Designing a minibinder against a Geoglobus DUF2240 family protein

The target was a DUF2240 family protein from Geoglobus, possibly a single domain of it.

Target sequence: MLKPTIASAFRSKGKKKMDRKELTYTLSFDLKYFSHETSKKVVDLAEKKGLLSEEDGLLTPSFSFEDIDVPPGFKPDVNRIFRSEDVFERLLDEISLKLGKERADVIREINTRQMELGNILDGEVVAILYALENGIDVRNYIGEVEEEIFKK

Starting binder sequence: SSEKELLKEIEELEETLDEIAEKYEDDEEIMELVEEANELLDEIKKKIKQGILKSARNGNPPDVFDSIRKFIKKKAKAIRKIIKRIKKKI

Structure prediction before any mutation:
């Protein structure tokens, strides 16, 4: 969702570089995707994720934004943009939903389980173990966890 | 449970190695031994992670610790031998 959002902004202006204020304004006032404050956060997030690079006060997409498929009438969902792409955060959301527990309660129980296991395992692995012990199917996440943990 | 006891032992070995590394960071002989022990510790952690992910992929209850207990104990014994060698040099 974030790549199409950034691509749309740069294509709407016909530019390959914008300063932070212009990009923020494009997202908020020109495209009306977000409030001004939310647009600032979107720019910060895109930079943090490596989708924007800054040189001499100008932001440039780090990807080929001209090739991104932006459907007609595209409008980004604020909640989906700020949803964590971190596999741990997505595991927490899945577990919380399926158990019917608050995220804070799930986090506390996973942390307790991690301490019982000597604090030597990755949070994602403990979350998977926790899900398995509670009868929750998280097979969809295993490939991503393996890639993240063993890719280093 | 027996899994808690086993992993508690591994945690204690890691803490001991960290304390030695902190105190003797300038001693090349000791730090080589610490690094050797840490490699064995990493092997233990990797084996545990792979076992948990395999159990989750298969939808099985997590009996992973029973199936790898012998492997963990063998590596832990090797780590303890290295720590004993370090303590003789101190």
């Amino acid at each position: 969702m974030l790549k199409p959002t950034i691509a749309s902004a740069f294509r709407s202006k016909g530019k390959k570089k914008m300063d932070r204020k212009e990009l923020t304004y494009t997202l908020s006032f020109d495209l009306k995707y977000f409030s001004h404050e939310t647009s600032k956060k979107v720019v910060d997030l895109a930079e943090k994720k490596g989708l924007l690079s800054e040189e001499d006060g100008l932001l440039t997409p780090s990807f080929s934004f001209e090739d991104i498929d932006v459907p007609p009438g595209f409008k980004p969902d604020v909640n989906r943009i700020f949803r964590s792409e971190d596999v741990f955060e997505r595991l927490l959301d899945e577990i919380s939903l399926k158990l019917g527990k608050e995220r804070a309660d799930v986090i506390r129980e996973i942390n307790t389980r991690q301490m019982e296991l000597g604090n030597i395992l990755d949070g994602e692995v403990v979350a998977i173990l926790y899900a398995l012990e509670n009868g929750i199917d998280v097979r969809n996440y295993i490939g991503e966890v393996e890639e993240e943990i063993f890719k280093k | 449970s027996s899994e808690k006891e086993l992993l508690k032992e591994i945690e204690e070995l890691e803490e001991t190695l960290d304390e030695i590394a902190e105190k003797y960071e300038d001693d090349e002989e000791i730090m080589e031994l610490v690094e050797e022990a840490n490699e064995l510790l990493d092997e233990i952690k990797k084996k545990i992670k792979q076992g948990i992910l395999k159990s989750a992929r298969n939808g099985n209850p997590p009996d992973v610790f029973d199936s790898i207990r012998k492997f963990i104990k063998k590596k832990a014994k090797a780590i303890r031998k290295i720590i004993k060698r370090i303590k003789k040099k101190i």

Every structure and outcome here was computed by prediction, and none was measured.

Mutant 1. The first substitution was lysine 4 to glutamate, in the binder's first helix, where the lysine had formed a salt bridge with the target's Glu116. What this produced was tighter predicted binding. Glu4 stayed against Glu116, despite their like charges, and made a salt bridge with the target's Arg113, which apparently was the more useful partner. This became the best design so far.

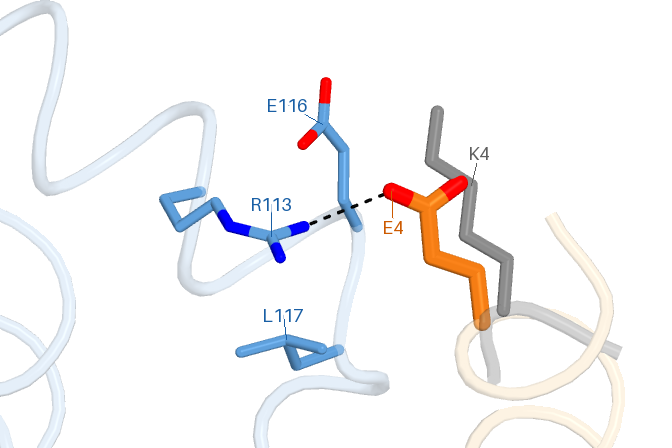
Lysine 4 to glutamate near the target's Arg113, Glu116 and Leu117, with the old side chain gray, the new one orange and target residues blue. Only one of the repeated predictions is pictured each time, with dashes for its possible hydrogen bonds; only those that persist from model to model count as bonds in the text.

Mutant 2. In the second helix, this mutant changed isoleucine 52 to glycine, alanine 56 to glutamate and arginine 57 to lysine. Ile52 had rested on the target's Val125 and Leu129, and the other two on its Ile142, with Arg57 also pairing with its Glu146. With these introduced, predicted affinity fell sharply. The binder could not be placed reliably, so its new contacts were unknown. Removing a hydrophobic side chain while adding charge beside Ile142 was plausibly costly.

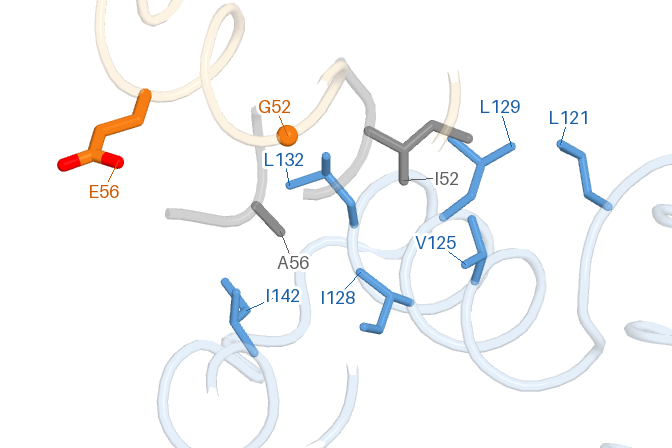
Alanine 56 to glutamate and isoleucine 52 to glycine, overlaid on the earlier pose, with the target's Val125, Leu129 and Ile142.

Mutant 3. Next came isoleucine 48 to valine, alanine 56 to tryptophan and arginine 57 to tryptophan. Ile48 had touched the target's Leu121, while the other two flanked its Ile142. Think of the set as a large downgrade to predicted binding. Val48 still met Leu121, and Trp56 spread across the target's Leu132, Ile136 to Arg139, and Ile142. Trp57 kept Ile142 but could not make the Glu146 salt bridge. The broader contact may have amounted to crowding.

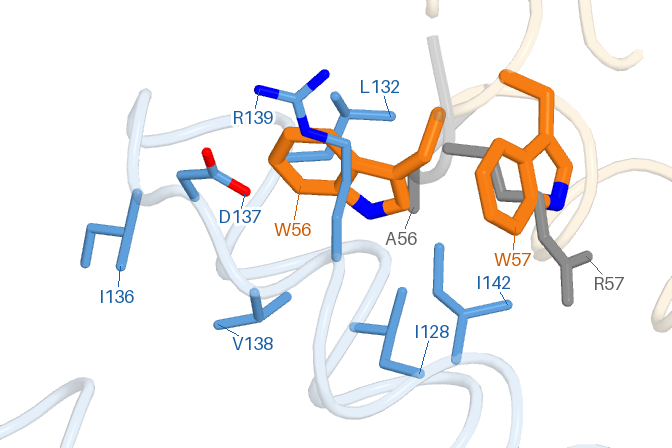
Tryptophans replacing alanine 56 and arginine 57, near the target's Leu132, Arg139 and Ile142.

Mutant 4. Here the only substitution was isoleucine 48 to lysine, at the second-helix position facing the target's Leu121. The prediction: a worse binder. Lys48 still reached Leu121 but found no acidic partner, so the likely cost was holding a charge against a hydrophobic spot.

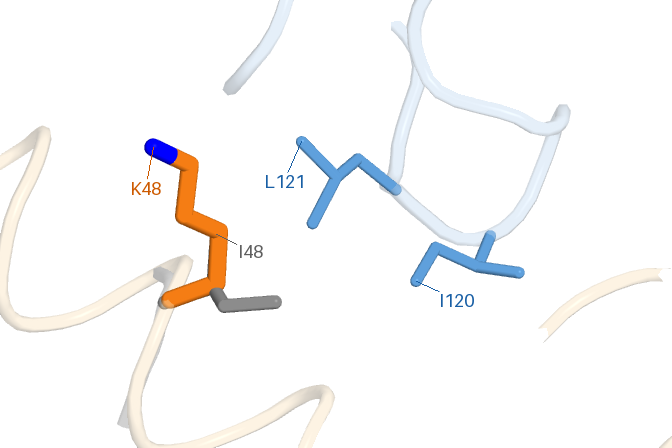
Isoleucine 48 to lysine beside the target's Ile120 and Leu121.

Mutant 5. This mutant combined lysine 46 to asparagine, alanine 56 to aspartate and proline 62 to lysine. On the target, Lys46 had contacted Phe150, Ala56 had met Ile142, and Pro62, in a binder loop, had lain against Leu129, Leu132 and Glu133. What the trio produced was weaker predicted binding. Asn46 only grazed Phe150, Asp56 turned to the target's Arg139, and Lys62 made no lasting contact. The binder's Pro61 picked up Leu129, but its Arg57 lost both Ile142 and Glu146. Any of these losses could have contributed.

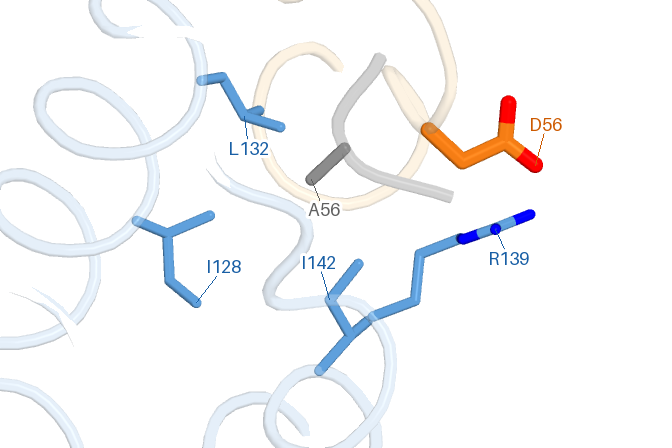
Alanine 56 to aspartate among the target's Ile128, Leu132, Arg139 and Ile142.

Mutant 6. The substitution was serine 55 to alanine, at a second-helix position that just brushed the target's Leu132. With it introduced, predicted affinity held about steady. Ala55 touched Leu132 just as lightly, suggesting that the hydroxyl had done little. The serine was retained.

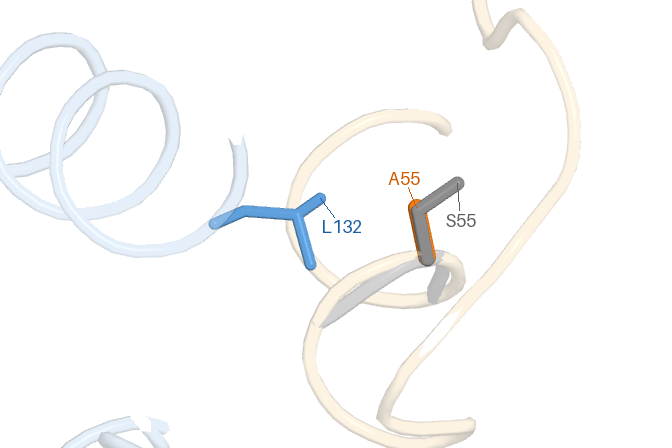
Serine 55 to alanine near the target's Leu132.

Mutant 7. This mutant changed lysine 46 to glutamate, alanine 56 to lysine and arginine 57 to glutamate. The old residues had contacted the target's Phe150 and Ile142, and Arg57 had bridged to its Glu146. Think of these as a steep downgrade in modelled binding. Glu46 kept Phe150 and Glu57 kept Ile142, but the salt bridge vanished, and Lys56 lay on the target's Leu129 and Leu132. A charge among leucines and an acid near Glu146 were both plausible liabilities.

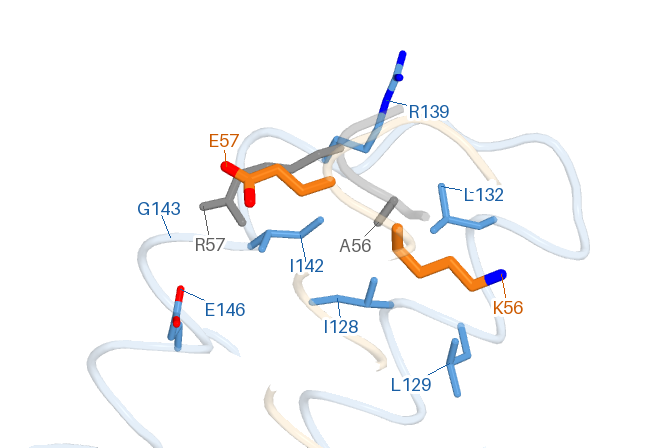
Alanine 56 to lysine and arginine 57 to glutamate, with the target's Leu129, Leu132, Ile142 and Glu146.

Mutant 8. The substitutions were glutamate 3 to methionine and leucine 7 to arginine in the first helix, and lysine 45 to glutamate in the second. On the target, Glu3 had skimmed Arg113, Leu7 had covered Leu117, and Lys45 had leaned on Ile120. The prediction: a much worse binder. Met3 and Arg7 both reached Leu117, and Arg7 hydrogen-bonded to the backbone of the target's Glu116. However, the binder's Glu4 lost its Arg113 salt bridge, and Glu45 sat near the target's Asp122. That loss and the likely repulsion may have outweighed the gains.

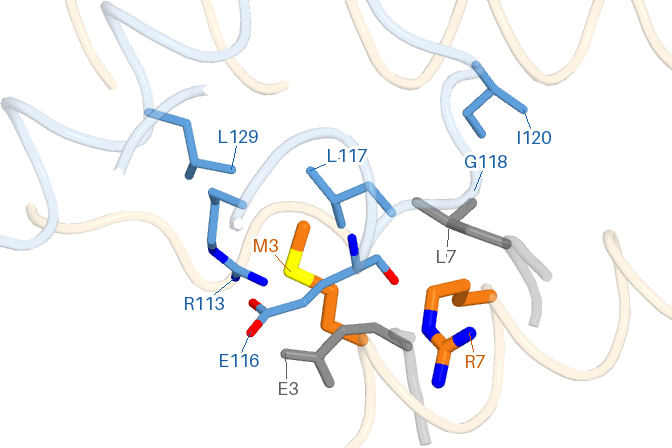
Leucine 7 to arginine and glutamate 3 to methionine, near the target's Arg113, Glu116 and Leu117.

Mutant 9. Next were glutamate 4 to alanine, isoleucine 48 to alanine and arginine 57 to lysine. Their main target partners had been Arg113, Leu121 and Glu146, respectively. What these substitutions produced was weaker computed binding. Lys57 preserved both the Ile142 contact and the Glu146 salt bridge, while the two alanines scarcely reached the target. Given mutant 1, losing the Arg113 pairing was a reasonable suspect, though it was not isolated.

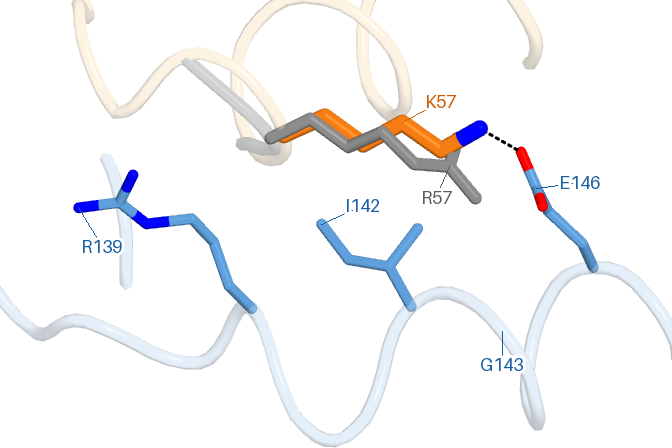
Arginine 57 to lysine beside the target's Arg139, Ile142 and Glu146.

Mutant 10. This mutant changed leucine 7 to methionine, leucine 53 to phenylalanine and phenylalanine 65 to valine. Leu7 had met the target's Leu117, which Phe65 brushed from a loop, and Leu53 had sat against its Ile128, Ile142 and Glu146. With these introduced, predicted affinity stayed about level. On the target, Met7 added Ile120 and Leu121, and Phe53 added Val125, Val145 and Phe150. Val65 drifted out of contact, and the binder's Gln50 lost Phe150. Gains and losses may have cancelled, and the mutant was set aside.

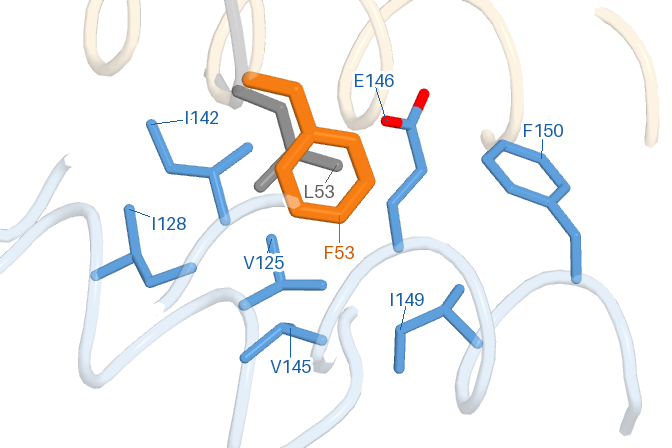
Leucine 53 to phenylalanine among the target's Val125, Ile128, Ile142, Val145 and Phe150.

Mutant 11. The substitution was asparagine 60 to glutamate, in the loop after the second helix, where the asparagine had grazed the target's Leu132. Think of it as neutral for predicted binding. Glu60 had no consistent partner on the target, so the old contact probably mattered little. It was not kept.

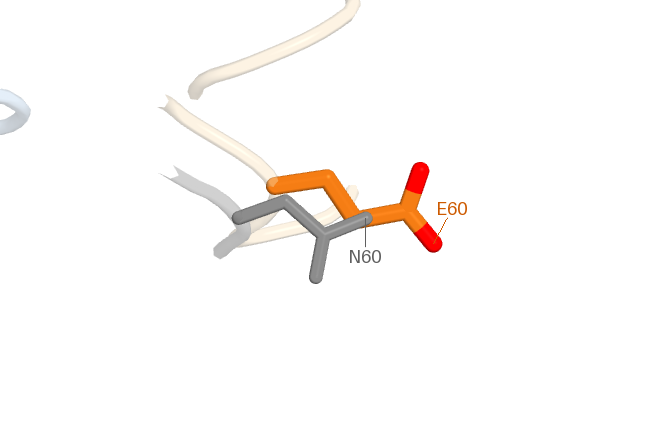
Asparagine 60 to glutamate, with no target residue near enough to draw.

Mutant 12. In the same loop came proline 61 to leucine, replacing a residue with no regular target contact. The prediction: essentially no change in binding. Leu61 reached the target's Leu132 and Glu133, but perhaps lay too near the rim of the interface to help. The proline stayed.

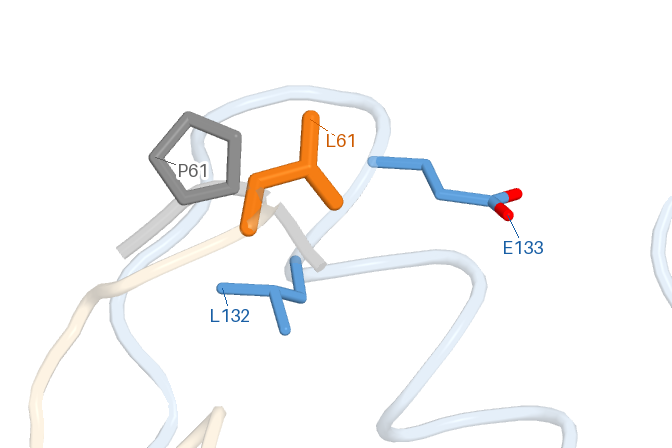
Proline 61 to leucine beside the target's Leu132 and Glu133.

Mutant 13. This mutant changed isoleucine 48, lysine 49 and serine 55 to alanine. Ile48 had touched the target's Leu121 and Ser55 had brushed its Leu132. Lys49 had paired with the target's Asp122 while lying across Val125, Ile149 and Phe150. What the alanines produced was tighter predicted binding, and this became the best design so far. Ala49 kept Val125, Ala48 hardly reached Leu121, and the binder's Ile52 picked up that contact. Ala55 alone had been neutral, and Ala48 had appeared in a weaker mutant. Clearing the lysine from a hydrophobic surface was therefore a plausible explanation, though never tested alone.

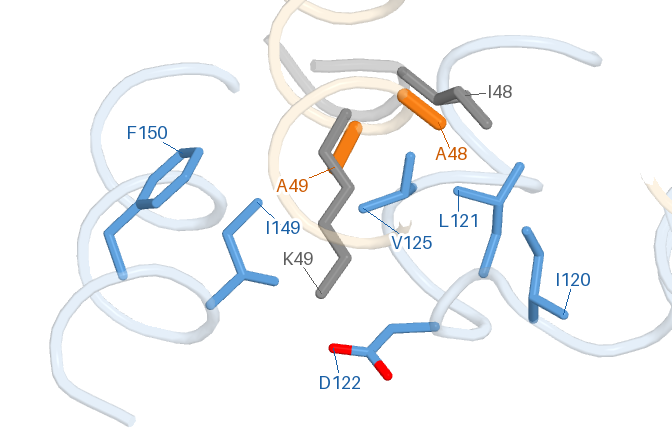
Lysine 49 and isoleucine 48 to alanine, with the target's Leu121, Asp122, Val125, Ile149 and Phe150.

Mutant 14. The substitutions were lysine 45 to leucine, isoleucine 52 to methionine and arginine 57 to glutamate. On the target, Lys45 had touched Ile120, Ile52 had spanned Leu121, Val125 and Leu129, and Arg57 had engaged Ile142 and Glu146. With these introduced, modelled affinity dropped steeply. Leu45 kept Ile120, but Met52 held only Leu129. Glu57 lay against the target's Arg139 and Ile142, without the Glu146 salt bridge. A poorer fit at 52 and the reversed charge at 57 could both have hurt.

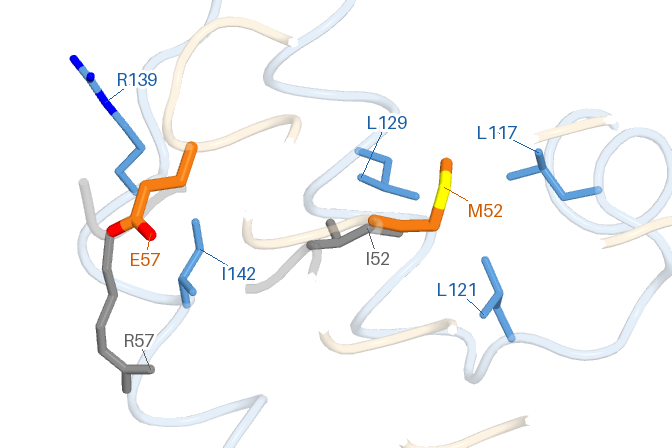
Isoleucine 52 to methionine and arginine 57 to glutamate, with the old binder overlaid on the new pose, near the target's Leu121, Leu129, Arg139 and Ile142.

Mutant 15. Next was glutamate 9 to aspartate, at a first-helix position with no persistent target contact. Think of it as a neutral substitution for predicted binding. Asp9 also stayed clear of the target, as might be expected of a shorter side chain with the same charge. It was not carried forward.

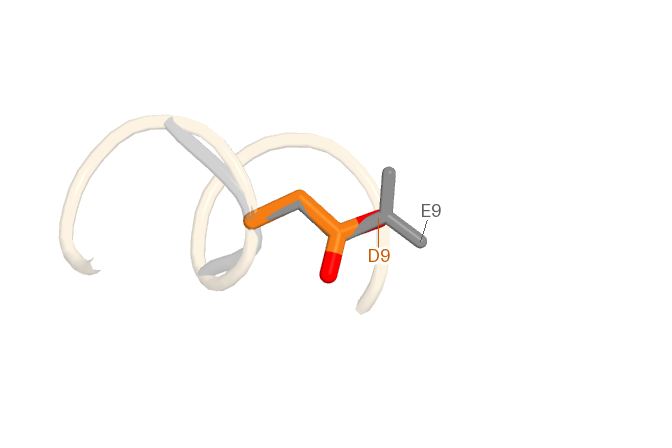
Glutamate 9 to aspartate, with the old binder overlaid on the new pose and no target residue close enough to show.

Mutant 16. This mutant changed glutamate 3 to asparagine, leucine 41 to valine and isoleucine 52 to valine. Of these, only Ile52 had been in regular contact with the target, at Leu121, Val125 and Leu129. The prediction: a better binder, and the substitutions were kept. Asn3 and Val41 stayed off the target, while Val52 retained Val125 and Leu129. In the binder's loop, Val64 gained Leu129, and Phe65 gained Leu121 and Leu129, although its Ile10 lost the target's Ile120. The smaller valine may have let the loop settle closer, but the three effects could not be separated.

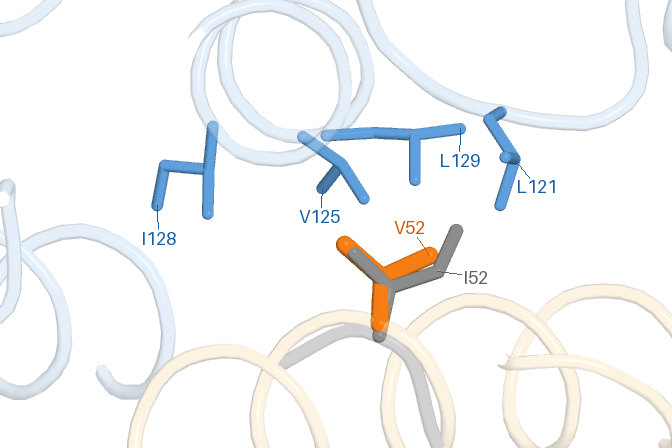
Isoleucine 52 to valine, with the old binder overlaid on the new pose, among the target's Leu121, Val125, Ile128 and Leu129.

Mutant 16 was the best design overall, combining its substitutions with those of mutants 1 and 13. It was predicted to bind far better than the start, with a confidently modelled interface.

Final binder sequence: SSNEELLKEIEELEETLDEIAEKYEDDEEIMELVEEANELVDEIKKKAAQGVLKAARNGNPPDVFDSIRKFIKKKAKAIRKIIKRIKKKI

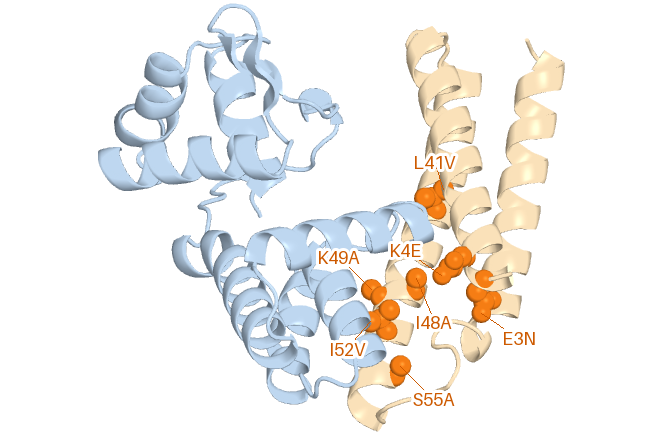
The final complex, with the target pale blue, the binder pale orange and side chains that differ from the start as orange spheres.

For this target, the predictions favored a compact hydrophobic center with salt bridges at either end. That center used the binder's Ala49 against the target's Val125 and Ile149, Val52 against Val125 and Leu129, Leu53 against Ile142 and Val145, and Ala56 against Ile142. The binder's Leu7, Val64 and Phe65 covered the neighboring patch of target leucines 117, 121 and 129, while its Lys45 and Lys46 leaned on Ile120 and Phe150.

The favored charges were glutamate at binder position 4, facing the target's Arg113, and a positive side chain at 57, facing its Glu146. Only Glu4 was shown to improve predicted binding by itself.

The predictions argued against lysine at binder position 48. With less certainty, since these came in combinations, they also disfavored bulk or charge at 56, glycine or methionine at 52, arginine at 7, and acids at 45 or 57. Extra contact alone was no guarantee of a better prediction, and the improvements at the center came with smaller side chains.